# Mutations in a nanobody against an activator of Hsp90 ATPase-like protein

The target is an activator of Hsp90 ATPase-like protein from Bacteroidota.

Target sequence: METETKNYTFSFESSQTPQTIFETLIDVRKWWVGLFDEDIQGNSDILYEEFTFRAGDGIHYSRQQLNDLIHNQKVFWKVTESYHSFIEKTDEWTNTKFGFEISKEGDKSKVTFTHYGLVPKFECYNDCSSAWTQYLEILAEKLK

Starting nanobody, numbered sequentially along the chain: EVQLVESGGGLVQAGGSLRLSCVASGIDLSNRMNAWYRQPPGNERDWVATIGNLFIVYADSVKGRFTVSRDNAKNTLYLQMNSLEPEDTATYYCWDMNTNIWGQGTLVTVSS

The two are predicted to dock like this:
Amino acid sequence: METETKNYTFSFESSQTPQTIFETLIDVRKWWVGLFDEDIQGNSDILYEEFTFRAGDGIHYSRQQLNDLIHNQKVFWKVTESYHSFIEKTDEWTNTKFGFEISKEGDKSKVTFTHYGLVPKFECYNDCSSAWTQYLEILAEKLK
Amino acid sequence: EVQLVESGGGLVQAGGSLRLSCVASGIDLSNRMNAWYRQPPGNERDWVATIGNLFIVYADSVKGRFTVSRDNAKNTLYLQMNSLEPEDTATYYCWDMNTNIWGQGTLVTVSS
């Protein structure tokens, strides 16, 4: 069925310029915070550099590398290491990728987040998708 | 209409305990992420604890003292607060992450 293999995605519109949007997105400290006492170390905004994300009491740990970047249009990170302490396949995020595409639509921009590999069969899917949606709804409001 | 209603707040002396409840209507709390937040007087709203489908996590400031639980049959989220300290004084809110709906809050005052 289509839904069993569909990657998590979330889209919103913004009245900000593609440059302003891009500058916000590439710095994960501006949007991937505020829900679980997140600790982010490293650089999300330098091509091929890595950052780590740790949330809660370590229930989520992941390491990401920026490796797909088109200025003002596209920013994607590859998950190079992951550990979710609450599931059996603790590293299921490893080798997935997530990020944003920005497209101009009239006098507004459309921002699309996709987590390639995050599909409903993942043990964490319900929790992970709920968390993504909340971070991204806050980001959408920030960039409206 | 989705609604979350907190109760159980009140005045308690330091070292005491309280149990807060959050009754949901219009949604089923099962298979959701729900959280407790608190807003100390004159301050920003702070995260306290989250219960997901597979996990429960706590802010460092409340670990070992607070316990979150959920009774799906009663559609109710609970926060058991033990060993209360004056800095726990705040209005406590429950929150459903999936709908982004907040309750109205219940005030907890911890006296020294």

All structures and changes in binding described here are computational predictions, and none has been confirmed by measurement.

## L54E

Consider L54E, which is predicted to bind far worse than the starting nanobody. Binder L54, in CDR2, rests against target F86, while its backbone forms a hydrogen bond with target D127. With glutamate there, the binder cannot be placed reliably. A carboxylate is plausibly a poor neighbour for both an aromatic ring and another acid. The starting nanobody remains the template, the best design so far, from which each mutant is made.

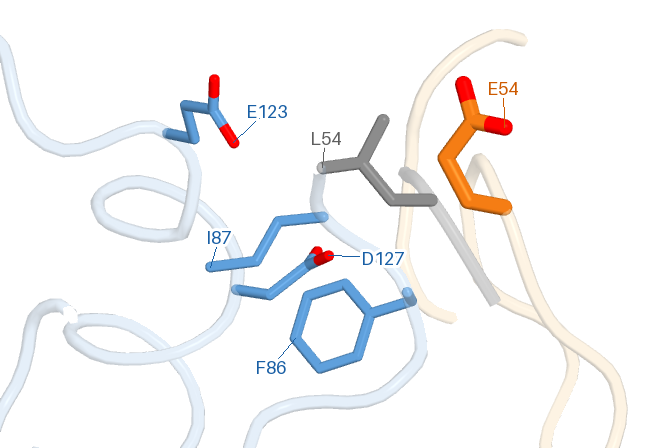
L54E beside target F86, I87, E123 and D127, with the old side chain in gray, the new one in orange and target residues in blue. Dashes in these pictures mark polar contacts in a single prediction; the discussion ignores those that don't recur across predictions.

## M97Y

Relative to the template, M97Y makes the predicted interaction neither appreciably stronger nor weaker. The methionine, in CDR3, touches target F36 and Q134. Tyrosine keeps only the Q134 contact, and neighbouring binder N98 loses its hydrogen bond to target S130. These losses do not explain the even result, though the position evidently accepts a ring. The mutation is not kept.

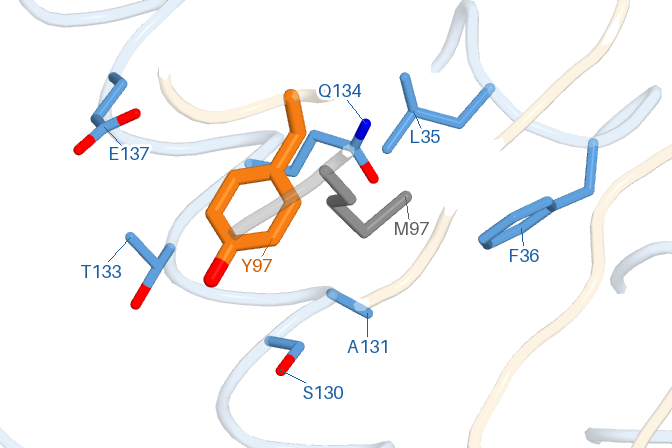
M97Y among target residues including L35, F36, S130 and Q134.

## V57A

V57A is expected to leave the binder holding the target much more tightly. At this CDR2 position, valine and alanine both lie against target G56 and I59, so the differences arise elsewhere. In the binder's framework, Y37 gains a hydrogen bond to the backbone of target L35, and W47 reaches target G56, while binder M33 parts from target F36 and S130. The smaller side chain may let the framework settle closer to the target's loops. This mutant becomes the template.

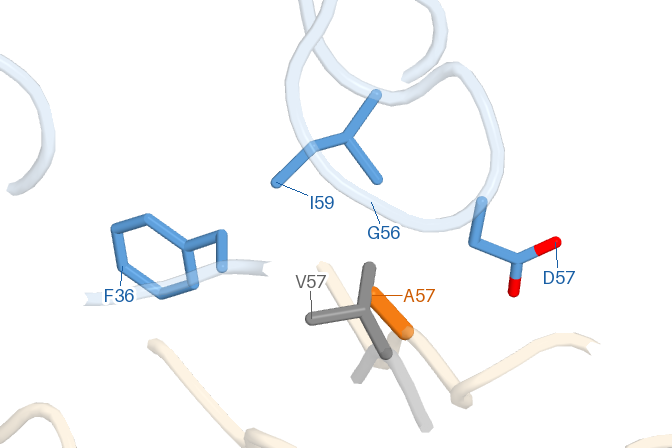
V57A beside target F36, G56, D57 and I59.

## N34V

Here the binder carries N34V, and it outperforms the template in predicted binding. Neither residue at this CDR1 position makes lasting contact with the target. However, adjacent binder M33 regains target F36, and binder M97 now meets target S130. The benefit seems indirect: valine favors an extended backbone and may steady the segment that presents M33. N34V is carried forward.

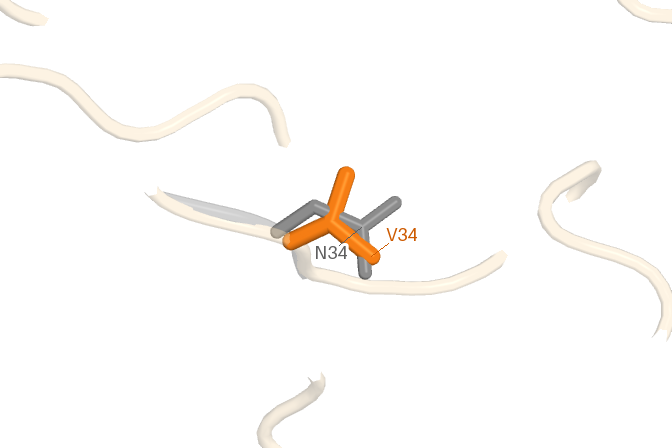
N34V, with no target residue near enough to be drawn.

## N53R+M97F+N98D

The binder is next modified through N53R+M97F+N98D, and its predicted affinity rises. In CDR2, N53 engages only target D127. Arginine preserves the packing and backbone hydrogen bond there and forms a salt bridge with that acid. It also lies along target N126 and hydrogen bonds to the N126 backbone and to target S130, as suits a long side chain with several donors.

In CDR3, F97 retains the methionine's contacts with target F36 and Q134, gives up S130 and adds a backbone hydrogen bond to Q134. Binder D98 forms a hydrogen bond with target S130, which the asparagine only grazes in the template. Binder M33 again loses target F36. No single mutation can be credited with the gain, and all three enter the template.

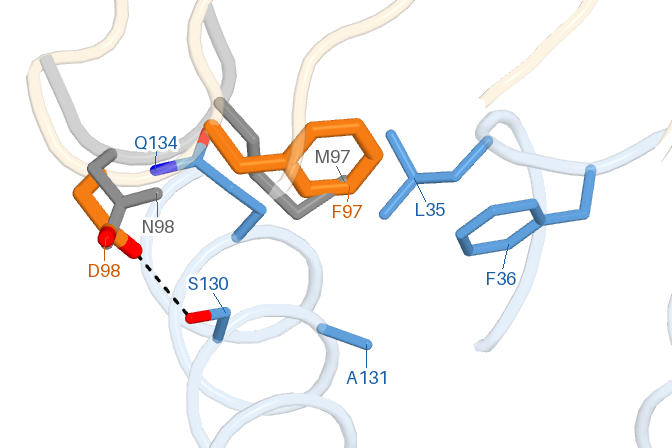
M97F and N98D beside target L35, F36, S130, A131 and Q134.

## T50S+A57P+N100F

Set against the template, T50S+A57P+N100F is computed to be far inferior in binding. In the template, binder T50 touches target F36, binder A57 touches target D57 and I59, and binder N100, in CDR3, touches target Q134. The mutant yields no trustworthy complex. Serine removes a methyl group, proline constrains the backbone and phenylalanine adds bulk, and any of these could be responsible. None is kept.

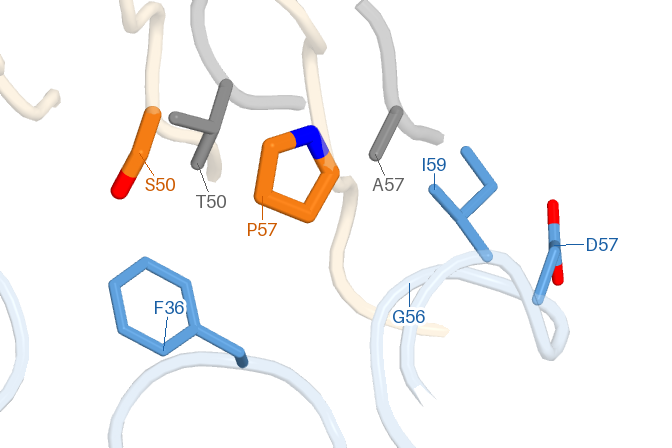
A57P and T50S beside target F36, G56, D57 and I59.

## T99N

Consider T99N, which is predicted to leave binding about where it is. Neither side chain at this CDR3 position holds on to the target, which probably explains why one small polar residue can replace another. Binder F97 picks up a contact with target L35 without evident benefit, and the template keeps threonine.

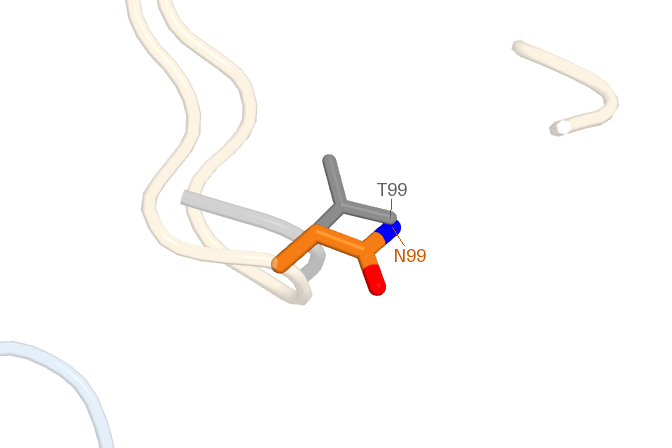
T99N, with no target residue close enough to appear.

## R53G+L54F+D98E

Relative to the template, R53G+L54F+D98E makes the modelled interaction much weaker. Of the arginine's contacts, glycine retains only the backbone hydrogen bond to target D127. Binder F54 still meets target F86 but loses its own backbone bond to D127, and binder E98 fails to hold target S130. Elsewhere, binder A57 shifts from target D57 to G56, and binder D60 comes near the like charge of target D57. The loss of polar bonds is a likely cause, though the mutations' shares are unknown. The template stands.

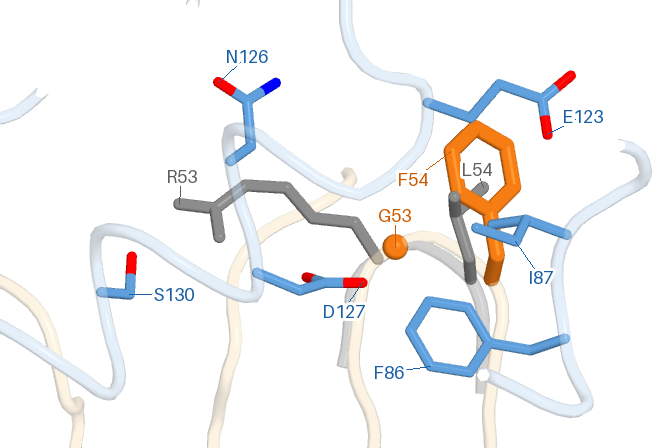
R53G and L54F near target residues including F86, N126, D127 and S130.

## L54F

On its own, L54F is expected to leave the binder attached less tightly. Like leucine, the ring contacts target F86, but the backbone hydrogen bond to target D127 disappears. Binder R53 also loses its hydrogen bonds to target S130 and the N126 backbone. This suggests that extra bulk nudges CDR2 out of alignment with the target helix. Leucine is retained.

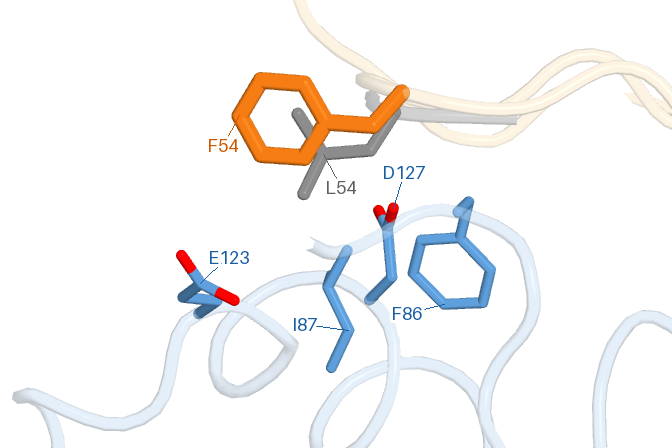
L54F beside target F86, I87, E123 and D127.

## D98Q

Carrying D98Q, the binder falls short of the template in predicted binding. The aspartate's hydrogen bond to target S130 gives way to a glancing contact with target Q134. Binder R53 also loses its salt bridge and packing with target D127 and its bond to the target N126 backbone. The short acid may therefore help to position both binder loops along the helix, and it stays in the template.

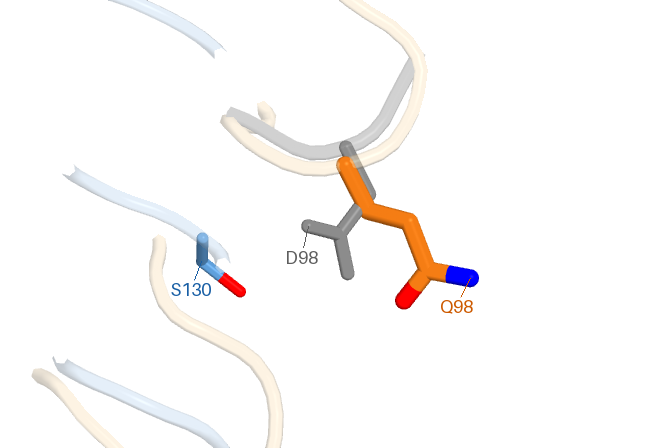
D98Q beside target S130.

## M33F+L54F+I56L

When the binder is altered through M33F+L54F+I56L, its computed affinity falls steeply. In the template, binder M33 lies against target D127 and S130, binder L54 against target F86, and binder I56 only brushes target D57. No dependable binding mode emerges for the mutant. L54F is unfavorable alone, and a second ring near the helix may add crowding, but the effects of M33F and I56L cannot be separated. All three are dropped.

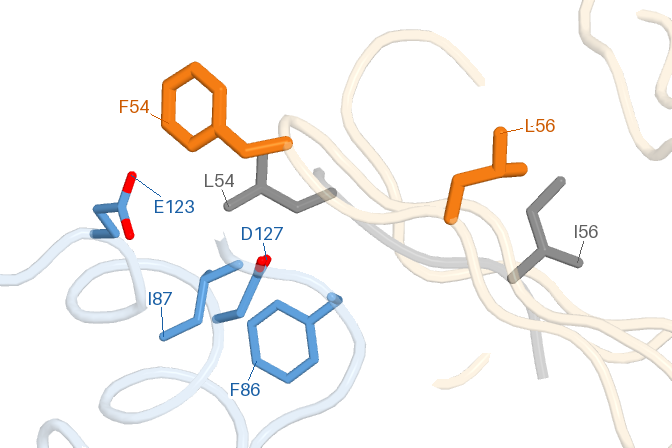
L54F and I56L, with target F86, I87, E123 and D127.

## L54W

Compared with the template, the L54W mutant proves far inferior in predicted binding. Tryptophan keeps the contact with target F86 but forfeits the backbone bond to target D127, and binder R53 loses its hydrogen bonds to target N126 and S130. A new contact between binder M33 and target A131 does not compensate. The pattern repeats that of phenylalanine with a larger ring and a larger penalty, suggesting limited room. The template is unchanged.

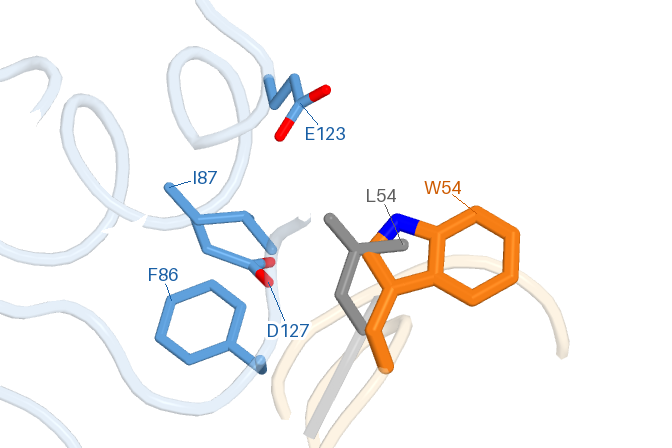
L54W beside target F86, I87, E123 and D127.

## R53Y+I56D+N100H

Consider R53Y+I56D+N100H, which is predicted to worsen binding greatly. The mutant's position on the target is uncertain, so only the old contacts offer clues. Tyrosine cannot reproduce the salt bridge from binder R53 to target D127. I56D places an acid near target D57, and N100H alters a residue that touches target Q134. Lost attraction and added repulsion may both contribute. The mutant is set aside.

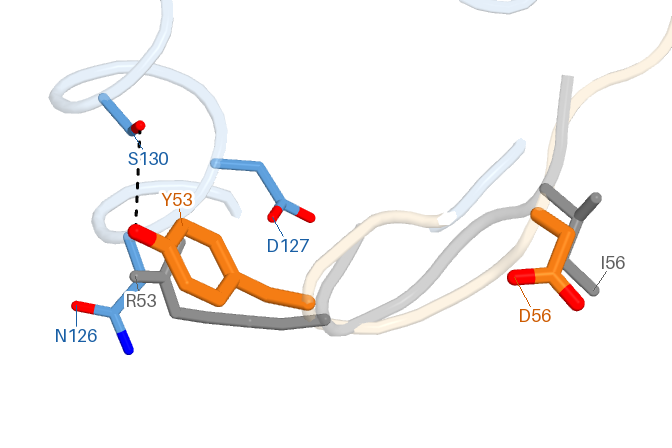
R53Y and I56D, with target N126, D127 and S130.

## L54H+F55L+D98S

Relative to the template, L54H+F55L+D98S makes the predicted interaction far weaker. Binder F55, in CDR2, normally nestles among target F36, I59, F86 and D127, with binder L54 also against F86 and binder D98 bonded to target S130. The mutant has no reliable bound structure. A more polar residue at 54 and a smaller one at 55 could undermine the hydrophobic cluster, although D98S may also matter. None is adopted.

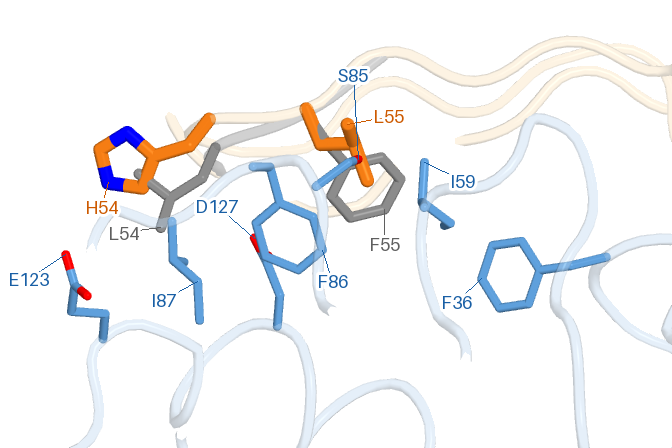
F55L and L54H laid onto the template's pose, near target residues including F36, I59, F86 and D127.

## F55Y

F55Y is expected to leave the binder gripping the target much less tightly. It adds only a hydroxyl to the ring that sits among target F36, I59, F86 and D127, yet the complex can no longer be modelled with confidence. This largely nonpolar site probably lacks either the space or a hydrogen-bonding partner for the hydroxyl. Phenylalanine stays.

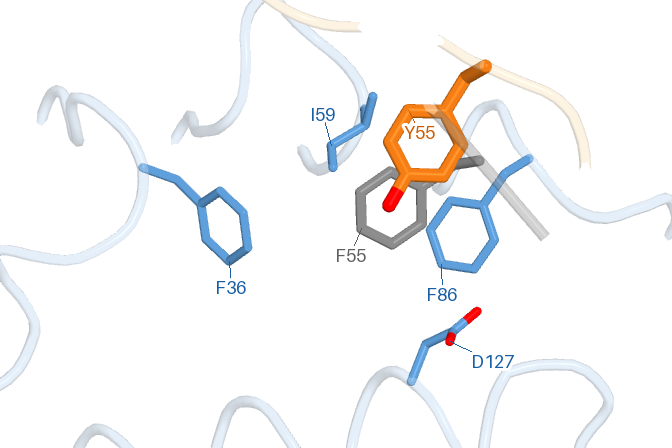
F55Y among target F36, I59, F86 and D127.

## L54P+F55G+D98S

With L54P+F55G+D98S, the binder greatly underperforms the template in predicted binding. No convincing arrangement of the two proteins is found. Glycine removes the ring that meets target F36, I59 and F86, proline restricts a backbone that bonds to target D127, and serine replaces the acid that holds target S130. Any of these could account for the loss, and the template is retained.

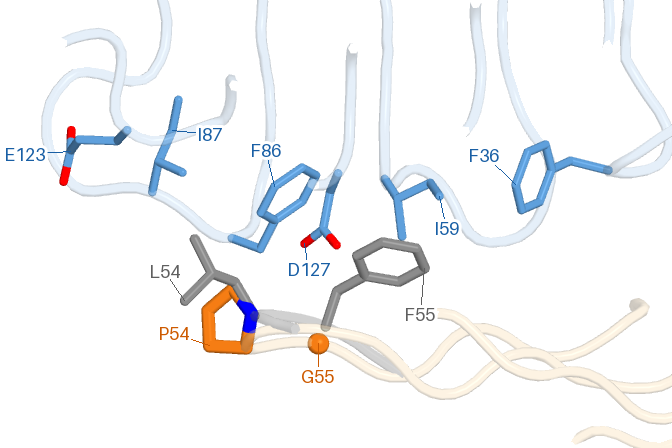
L54P and F55G laid onto the template's pose, near target residues including F36, I59, F86 and D127.

## T50Q+F55K+D98P

The binder is modified through T50Q+F55K+D98P, and its modelled affinity drops sharply. The new contacts cannot be assigned with confidence. Glutamine lengthens a side chain already touching target F36, lysine brings charge to the nonpolar site by target I59 and F86, and proline has no side-chain group to bond with target S130. Each is a plausible liability, and none is carried forward.

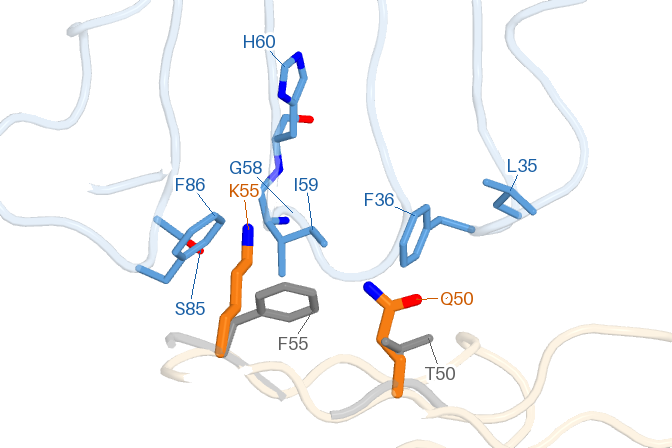
F55K and T50Q laid onto the template's pose, near target residues including L35, F36, I59 and F86.

## D98L

Weighed against the template, the D98L mutant is computed to bind far worse. Leucine branches much as aspartate does, but its side chain cannot form the hydrogen bond to target S130, and the binder finds no well-defined placement. Together with D98Q, this points to a preference for a short hydrogen-bond acceptor here. Aspartate is kept.

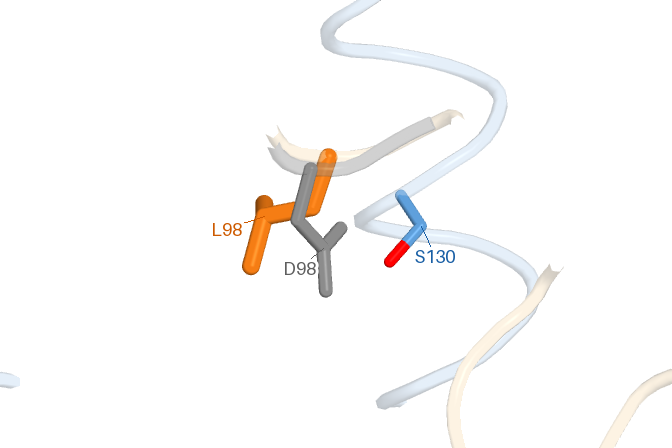
D98L laid onto the template's pose, beside target S130.

## The resulting design: N34V+N53R+V57A+M97F+N98D

The best design overall carries these five mutations. It is predicted to bind far better than the starting nanobody, and its interface is modelled with confidence.

Final sequence: EVQLVESGGGLVQAGGSLRLSCVASGIDLSNRMVAWYRQPPGNERDWVATIGRLFIAYADSVKGRFTVSRDNAKNTLYLQMNSLEPEDTATYYCWDFDTNIWGQGTLVTVSS

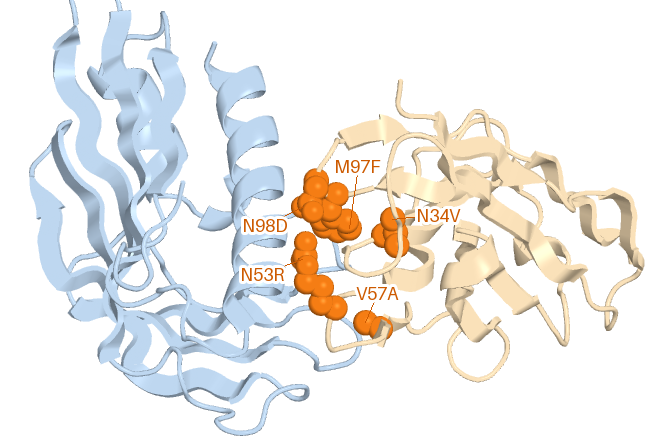
The whole final complex, with the target in pale blue, the binder in pale orange and the side chains that differ from the start as orange spheres.

## What this target wants from a binder

Against the target loops bearing L35, F36, I59 and F86, the predictions favor closely fitted nonpolar side chains. Binder position 55 does best as phenylalanine and 54 as leucine, with binder W47, T50 and W95 extending the packing. A small alanine is preferred to valine at binder 57, where it appears to let framework Y37 reach the target backbone. Nearby, binder K63 pairs with target D57. Valine at binder 34 helps without steady contact of its own.

Along the target helix from N126 to Q134, the predictions favor well-placed polar bonds. These come from a combination on the binder: arginine at 53 for target D127, a short aspartate at 98 for target S130, and phenylalanine at 97, which spans target F36 and Q134 and bonds to the latter through its backbone.

On the binder, the predictions argue against an acid or a large ring at 54, an added hydroxyl at 55, and a longer or nonpolar side chain at 98. Combinations that remove R53 or introduce proline at the interface also fare poorly, though those changes are not examined alone. Position 99, which has no steady partner, tolerates a conservative exchange, whereas similarly modest changes at 54, 55 and 98 weaken predicted binding.